# Designing a nanobody against a DUF6894 family protein

The target is a DUF6894 family protein from Methylobacterium sp. NEAU 140, possibly a single domain of it.

Target sequence: MPRYLVTTYDGITVSDPGGIELPDLDALAIVLRQTLSAIMHDEGGRPGRNEFWADAHNECGERVMTARVSLSVAVP

Starting nanobody, numbered sequentially rather than by an antibody scheme: QVQLQESGGGLVQAGDSLRLSCAASGRTSSRIIMGWFRQAPGKEREFVAASDGGTDYGDSVKGRFTISRNNAKNTVYLQMNSLKPEDTAVYYCVAFVLTRSSGGGYSSVEHYWGQGTQVTVSS

In silico complex, binder last:
């Protein structure tokens, strides 16, 4: 199975050097969406945290997928 | 370690329904995504369904298959309706475990596959 290296951003950039083996890009999309959802649940309410992303690269270093969310919280 | 136990496969006729179950046990305290993949003879493994906060389906099964989850039992179900011979495959349960880093983000993604359960749909 292809291996993908996942990097996340929630104010800091964290990479998983071991990666994850997944059978196809549909599985990878599920992992990235769920990862980003978990980040939003944990970090989305913090002041100044308004951009979050998760990227996947293949073993050749090529970015094959990205997921991104922006959040705005304003005080009227 | 996570262990996956599939059940519910078998031989049915076209147009019939079948329900698969997959129970996860062991280390289940983190965020865990559960879903189903299948592999037909001579084909690559393909995505069927996932329960990841909503539901998501492969194009070939939309409208016919329904995934549901009992979080208290860490069990996912796949209801398969209007079965066709092309649905014949080994169905694999999958679990993706997301580990929260202490400094933020997620530093590893673990995955586990079940042994598979055979579904055969005769015409």

All structures and binding effects here are computed predictions, and none has been measured in a laboratory.

## Side chains in CDR1 and CDR3

Is complex formation predicted to be favoured or disfavoured by p.Arg31Glu?

Disfavoured. The mutation turns a positive CDR1 side chain negative. Neither version can be placed reliably on the target, so no particular contact explains the result. The starting design remains the reference, the best so far and the basis for the next mutation.

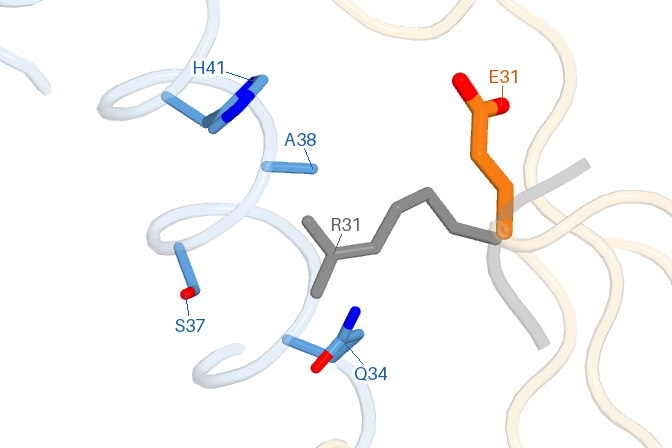
The p.Arg31Glu site, with the old side chain in gray, the new one in orange and target Gln34, Ser37, Ala38 and His41 in blue. Only one of the repeated predictions is pictured each time, with dashes for its possible hydrogen bonds; a bond that most other predictions lack is treated as absent in the text.

What does p.Tyr106Ala do to predicted affinity for the target?

It lowers it. A large aromatic side chain in CDR3 shrinks to a methyl group. The binding geometry is uncertain before and after, which leaves the cause open, and Tyr106 stays.

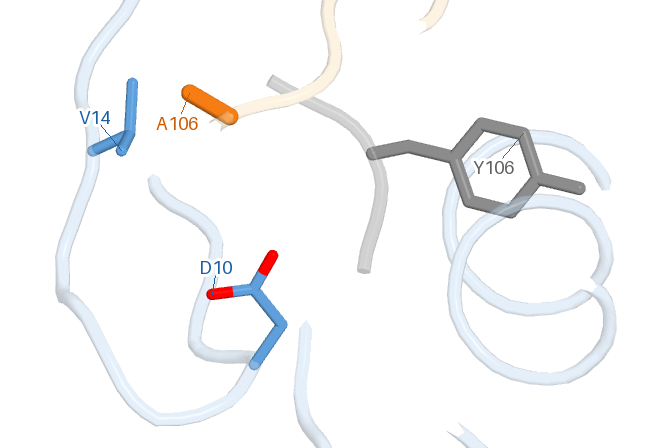
The p.Tyr106Ala site with target Asp10 and Val14, the old binder overlaid on the new pose.

Does the p.Ser108Gly design lose or gain modelled affinity relative to the reference?

Neither, to any clear degree. Glycine removes a small polar side chain and generally loosens a loop, but this CDR3 change yields no dependable binding arrangement either. The reference keeps its serine.

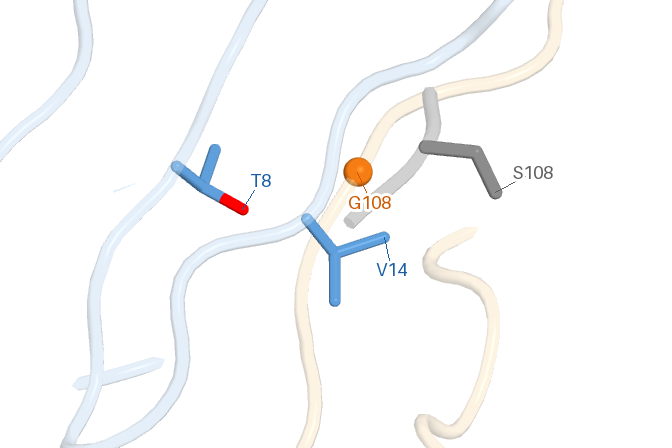
The p.Ser108Gly site with target Thr8 and Val14, the old binder overlaid on the new pose.

## The target's helix and nearby loop

After p.Asp56Glu + p.Gly105Arg, how well is this binder expected to bind?

Probably better than before, and a defined complex now emerges. In CDR2, Glu56 rests against Ile30 of the target helix, forms a salt bridge with its Arg33 and hydrogen-bonds to its Gln34. Glutamate's extra methylene may supply the necessary reach.

In CDR3, Arg105 hydrogen-bonds to the backbone of target Asp10 and lies against target Gly11, Ile12 and Arg49, despite sharing the last one's charge. The two mutations cannot be credited separately, and both enter the reference.

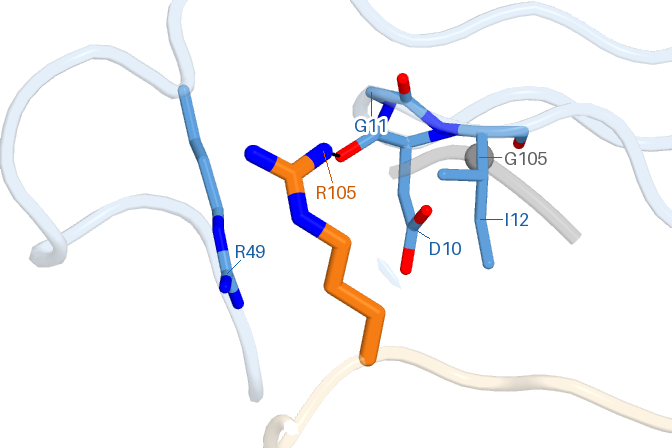
The p.Gly105Arg site with target Asp10, Gly11, Ile12 and Arg49, the old binder overlaid on the new pose.

Do the predictions favour or disfavour the complex after p.Arg100Asn?

They strongly disfavour it. Arg100 in CDR3 forms a salt bridge with Glu43 of the target helix, although positive target Arg46 is close by. With short, neutral asparagine, the binder has no reliable placement. The salt bridge seems to outweigh the nearby repulsion, and Arg100 is retained.

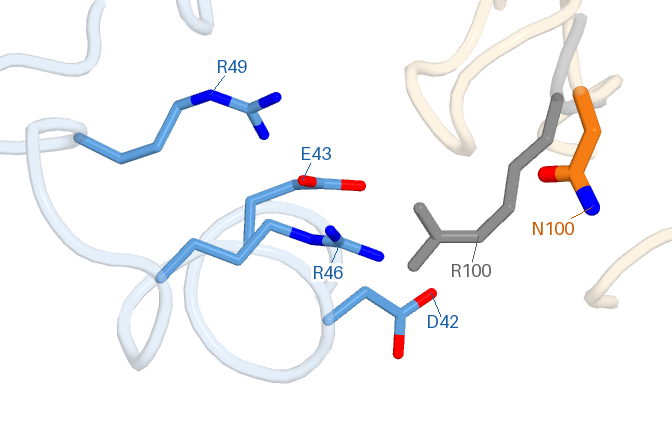
The p.Arg100Asn site with target Asp42, Glu43, Arg46 and Arg49.

What happens to computed affinity with p.Ser108Thr?

It falls. Ser108 only grazes Val14 in the target loop, yet threonine leaves the complex ill-defined. So faint a contact explains little. Since glycine was tolerated in the starting design, this CDR3 position may dislike branching more than it needs a hydroxyl. Serine stays.

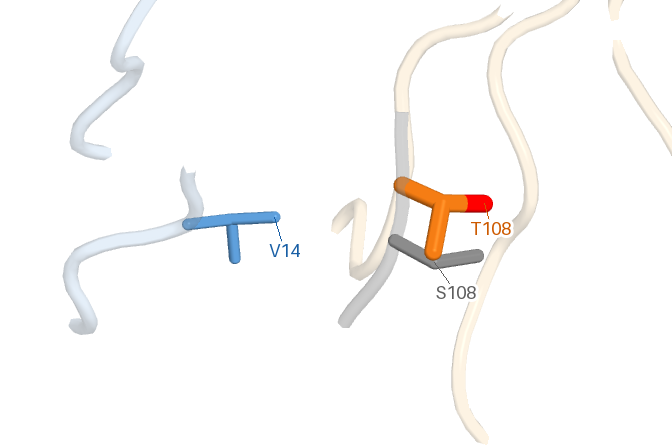
The p.Ser108Thr site with target Val14.

Is the p.Ile33Phe + p.Leu98Gln design predicted to lose or gain affinity against the reference?

It loses a great deal. Both original residues lean on the target helix, CDR1 Ile33 against Gln34, Thr35 and Ala38, and CDR3 Leu98 against Ile39. The new design has no trustworthy pose. A bulky ring could crowd the helix, and an amide could spoil a nonpolar contact, but their effects are not separated. Neither is kept.

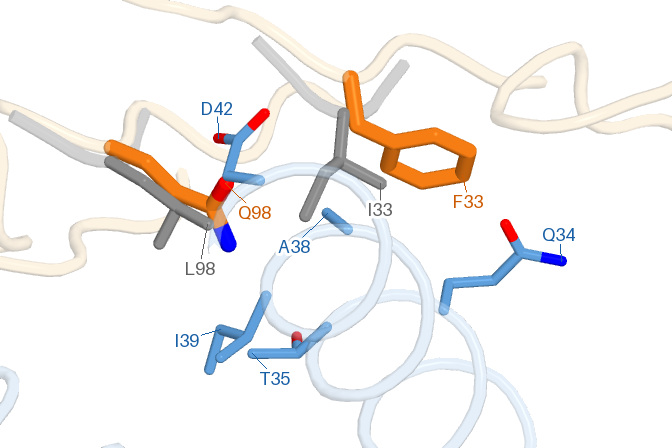
The p.Ile33Phe and p.Leu98Gln sites with target Gln34, Thr35, Ala38, Ile39 and Asp42.

How well should the binder bind after p.Val109Leu?

Probably better than before. Val109 in CDR3 contacts target Val14 and Asp16. The longer leucine keeps Asp16 and trades Val14 for Val6, on a target strand, which suggests that nonpolar reach is useful here.

Nearby, binder His111 settles against target Val6 and Asp16, and framework Trp113 gains a hydrogen bond to the backbone of target Glu21. His111 gives up its bond to the backbone of target Gly19, and binder Tyr106 leaves target Ile39. Leu109 joins the reference.

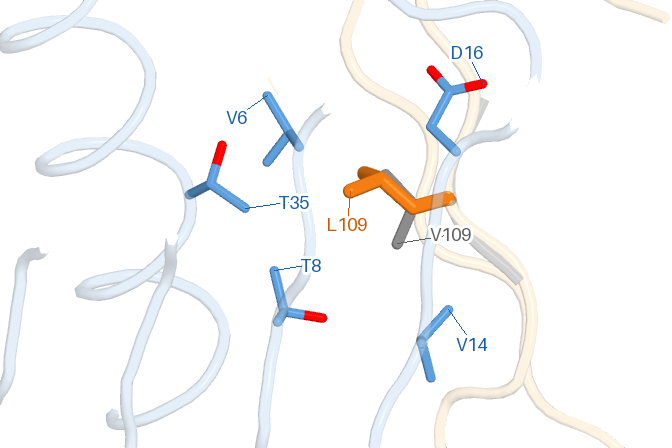
The p.Val109Leu site with target Val6, Thr8, Val14, Asp16 and Thr35.

## Polar and nonpolar contacts across the CDRs

Is the modelled complex favoured or disfavoured by p.Glu56Phe + p.Ser108Thr?

Strongly disfavoured, and its geometry becomes uncertain. Phenylalanine can reproduce neither Glu56's salt bridge with target Arg33 nor its hydrogen bond to target Gln34. That is a plausible cost, but Thr108, replacing the serine that skims target Val14, was already unfavourable alone and may contribute. Both mutations are dropped.

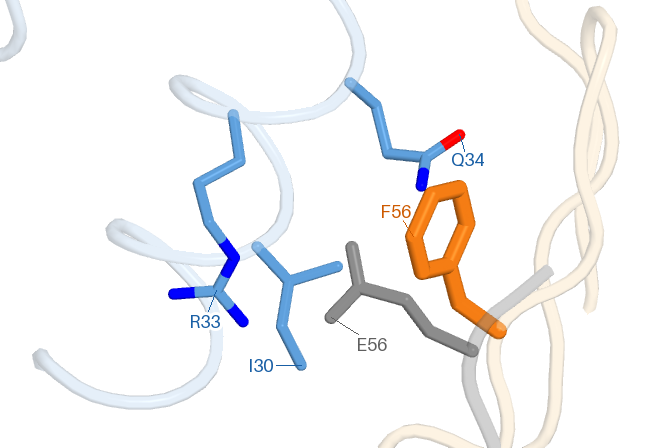
The p.Glu56Phe site with target Ile30, Arg33 and Gln34, the variant overlaid on the earlier design's pose.

What does p.Tyr106Phe do to the expected affinity?

It lowers it. Tyr106 touches target Asp42 and hydrogen-bonds to it. Phenylalanine lies against target Ile39, Asp42 and Glu43 but lacks the hydroxyl for that bond.

Binder Arg100 gains a salt bridge with target Asp42, while binder His111 moves from target Val6 and Asp16 to Gly19, and Trp113 loses its bond to target Glu21. Alanine also fared worse here, consistent with a useful role for the hydroxyl. Tyrosine stays.

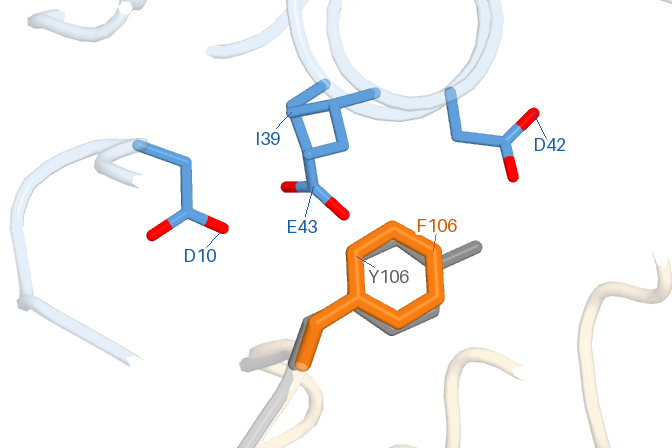
The p.Tyr106Phe site with target Asp10, Ile39, Asp42 and Glu43.

Relative to the reference, does p.Ile33Ser lose or gain predicted affinity?

It loses affinity. Ile33 sits against Thr35 and Ala38 of the target helix, whereas serine only brushes its Gln34 and Ala38, probably leaving the space underfilled.

Binder Arg31 gains a hydrogen bond to target His41 and framework Phe37 reaches target Leu22, among other shifts. However, the binder's His111 loses target Val6 and its Trp113 loses the bond to target Glu21. The reference keeps isoleucine.

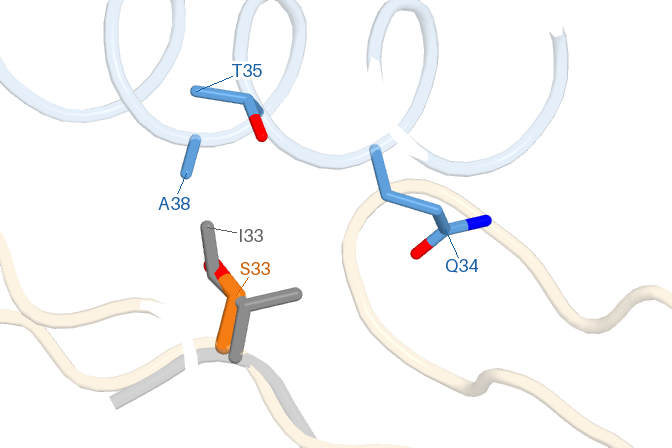
The p.Ile33Ser site with target Gln34, Thr35 and Ala38.

After p.Ser107Arg, how well is the nanobody predicted to bind?

Probably less well than before. Ser107 in CDR3 hardly meets target Val14, while arginine lies against target Ile12 and binder His111 regains its bond to target Gly19.

Meanwhile, binder Arg105 loses a salt bridge with target Asp10 and its contact with target Gly11, and binder Leu98 parts from target Ile39. A long side chain here may displace useful neighbours, so serine is retained.

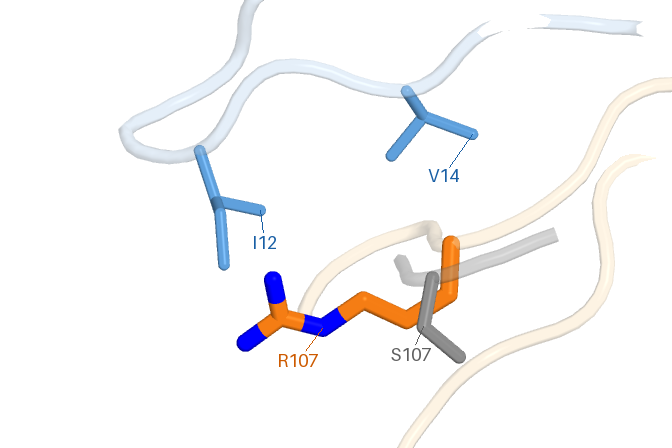
The p.Ser107Arg site with target Ile12 and Val14.

## The target's helix and adjoining strands

Is complex formation computed to be favoured or disfavoured by p.Arg31Ser + p.Ile33Asn + p.Glu56His?

Heavily disfavoured. All three original residues engage the target helix. Arg31 touches its Ala38 and pairs with its Asp42, Ile33 meets its Thr35 and Ala38, and Glu56 bonds to its Arg33 and Gln34.

The replacements remove complementary charges and a nonpolar side chain, and no credible pose remains. The loss cannot be assigned to any one mutation, and none is carried forward.

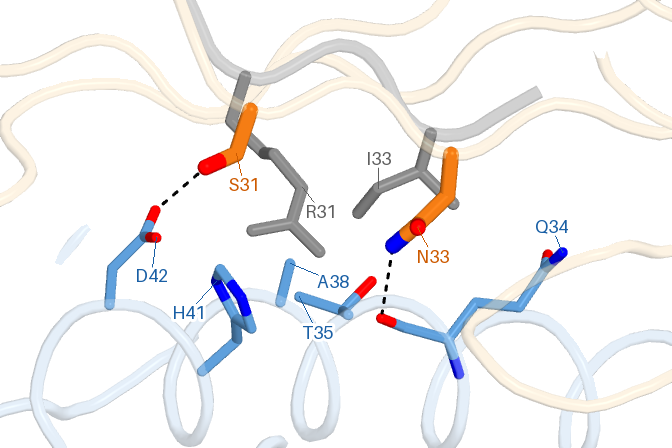
The p.Ile33Asn and p.Arg31Ser sites with target Gln34, Thr35, Ala38, His41 and Asp42.

What is the predicted effect of p.Ile33Tyr + p.Phe96Ile on affinity?

It drops sharply. Tyr33 keeps target Ala38 but exchanges target Thr35 for Gln34. In CDR3, Phe96 spans target Ile20 on a strand and Val31 on the helix, while the smaller isoleucine reaches only Val31.

The binder's Phe37, Arg100 and Tyr106 gain contacts, but its Glu56 loses the hydrogen bond to target Gln34 and its Arg105 loses its bonds to target Asp10. Together, the size changes may seat the binder differently. The reference is unchanged.

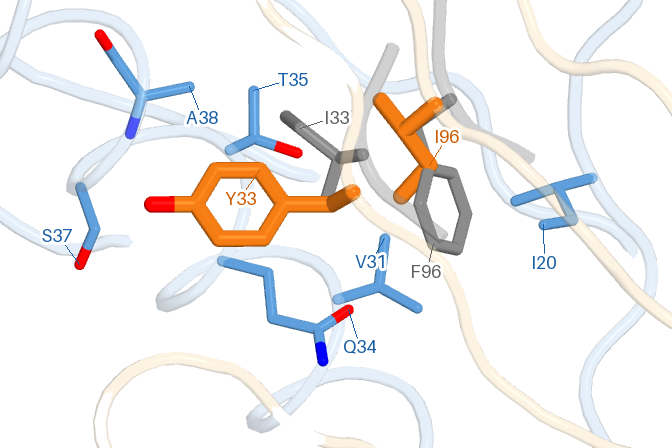
The p.Ile33Tyr and p.Phe96Ile sites with target Ile20, Val31, Gln34, Thr35, Ser37 and Ala38.

Does the p.Gly53Val + p.Gly54Ile + p.His111Leu design lose or gain affinity in the predictions?

It gains affinity. In CDR2, Gly53 makes only glancing contact with target Gln34 and Ser37, whereas valine rests on target Ser37 and His41. Ile54 preserves the glycine's backbone hydrogen bond to target Gln34 and adds contact with Arg33, Gln34 and Ser37 of the helix.

In CDR3, Leu111 gives up histidine's hydrogen bonds to target Asp16 and its contact with target Val6, but keeps target Ile20 and adds Leu22. Elsewhere, binder Phe96 shifts from target Ile20 to Gln34, binder Ile33 leaves target Thr35, and binder Asp52 loses a backbone bond to target Gln34.

Broader nonpolar coverage plausibly outweighs these losses, though no mutation is isolated. All three enter the reference.

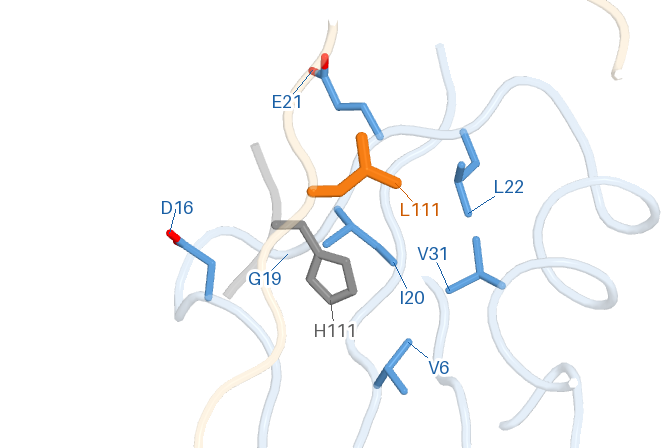
The p.His111Leu site with target Val6, Asp16, Gly19, Ile20, Glu21, Leu22 and Val31.

With p.Arg31Ile + p.Tyr106Phe + p.Leu111Thr, how well is the binder expected to bind?

Probably far less well than before, with no dependable placement. Ile31 cannot form arginine's salt bridge with target Asp42, and Phe106 cannot form tyrosine's hydrogen bond to the same residue. Thr111 offers less nonpolar surface than leucine to target Ile20 and Leu22. Only p.Tyr106Phe has been tried alone, in an earlier reference, so the shares are unclear. All three are discarded.

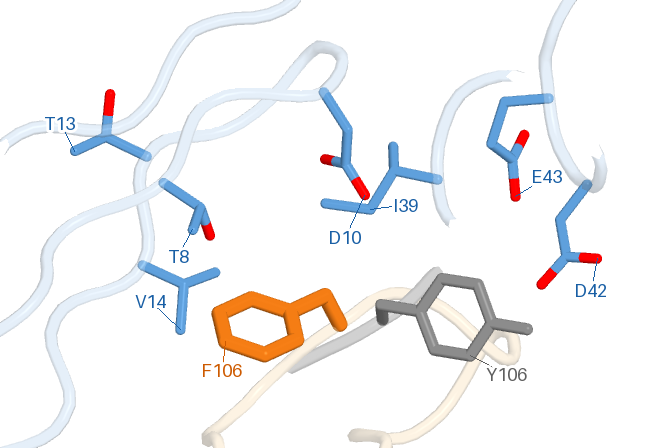
The p.Tyr106Phe site with target Thr8, Asp10, Thr13, Val14, Ile39, Asp42 and Glu43.

Is the predicted complex favoured or disfavoured by p.Ile33His + p.Phe96Lys + p.Ser107Gln?

Strongly disfavoured. Ile33 contacts target Gln34, whereas histidine only skims target Ala38. Lys96 hydrogen-bonds to target Thr35 and the Gln34 backbone but loses phenylalanine's contact with target Val31. Gln107, like serine, merely brushes the target loop.

Binder Arg31 and Ile54 also lose some contact with the helix. Placing a charge in a nonpolar spot may be costly, though the mutations are not separated. The reference stands.

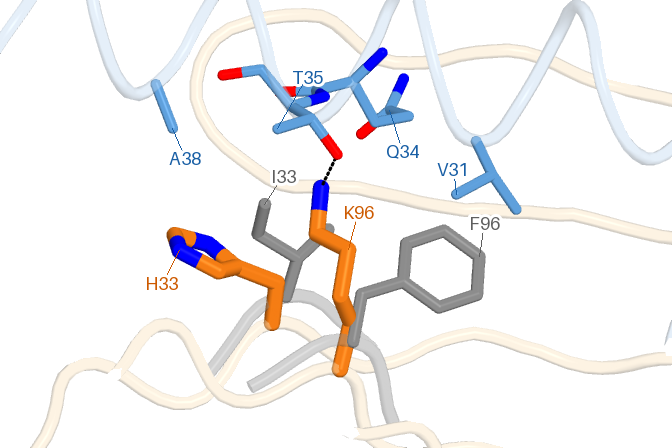
The p.Phe96Lys and p.Ile33His sites with target Val31, Gln34, Thr35 and Ala38.

## What this target wants from a binder

The best design overall carries p.Gly53Val + p.Gly54Ile + p.Asp56Glu + p.Gly105Arg + p.Val109Leu + p.His111Leu. It is predicted to bind far better than the starting design, with a confidently modelled interface.

Final sequence: QVQLQESGGGLVQAGDSLRLSCAASGRTSSRIIMGWFRQAPGKEREFVAASDVITEYGDSVKGRFTISRNNAKNTVYLQMNSLKPEDTAVYYCVAFVLTRSSGGRYSSLELYWGQGTQVTVSS

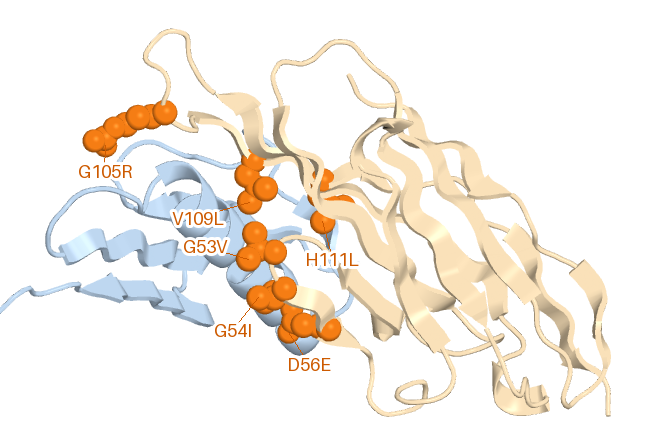
The whole final complex, with the target in pale blue, the binder in pale orange and side chains that differ from the start as orange spheres.

Along the target helix, the predictions favour complementary polar groups: binder Glu56 for target Arg33 and Gln34, binder Arg31 and Tyr106 for target Asp42, and binder Arg100 for target Glu43. Single mutations support the residues at 31, 100 and 106, while the evidence for Glu56 comes from combinations.

Between these anchors, they favour fitted nonpolar side chains, with the binder's Ile33, Val53, Ile54, Phe96 and Leu98 covering the helix from Val31 to His41. Framework Phe37, Arg45, Phe47 and Trp113 extend the modelled interface.

At the target's strands, they favour leucines, with binder Leu109 against Val6 and Leu111 against Ile20 and Leu22. Beside the target loop, binder Arg105 bonds to the Asp10 backbone, and the Leu109 backbone pairs with Val14 and Asp16.

The predictions argue against removing the charged anchors or the Tyr106 hydroxyl, and against enlarging binder Ser107 or Ser108. Every design that replaced binder Ile33 or Phe96 also fared worse, though usually alongside other mutations. A new contact is best judged together with the neighbouring contacts it may displace.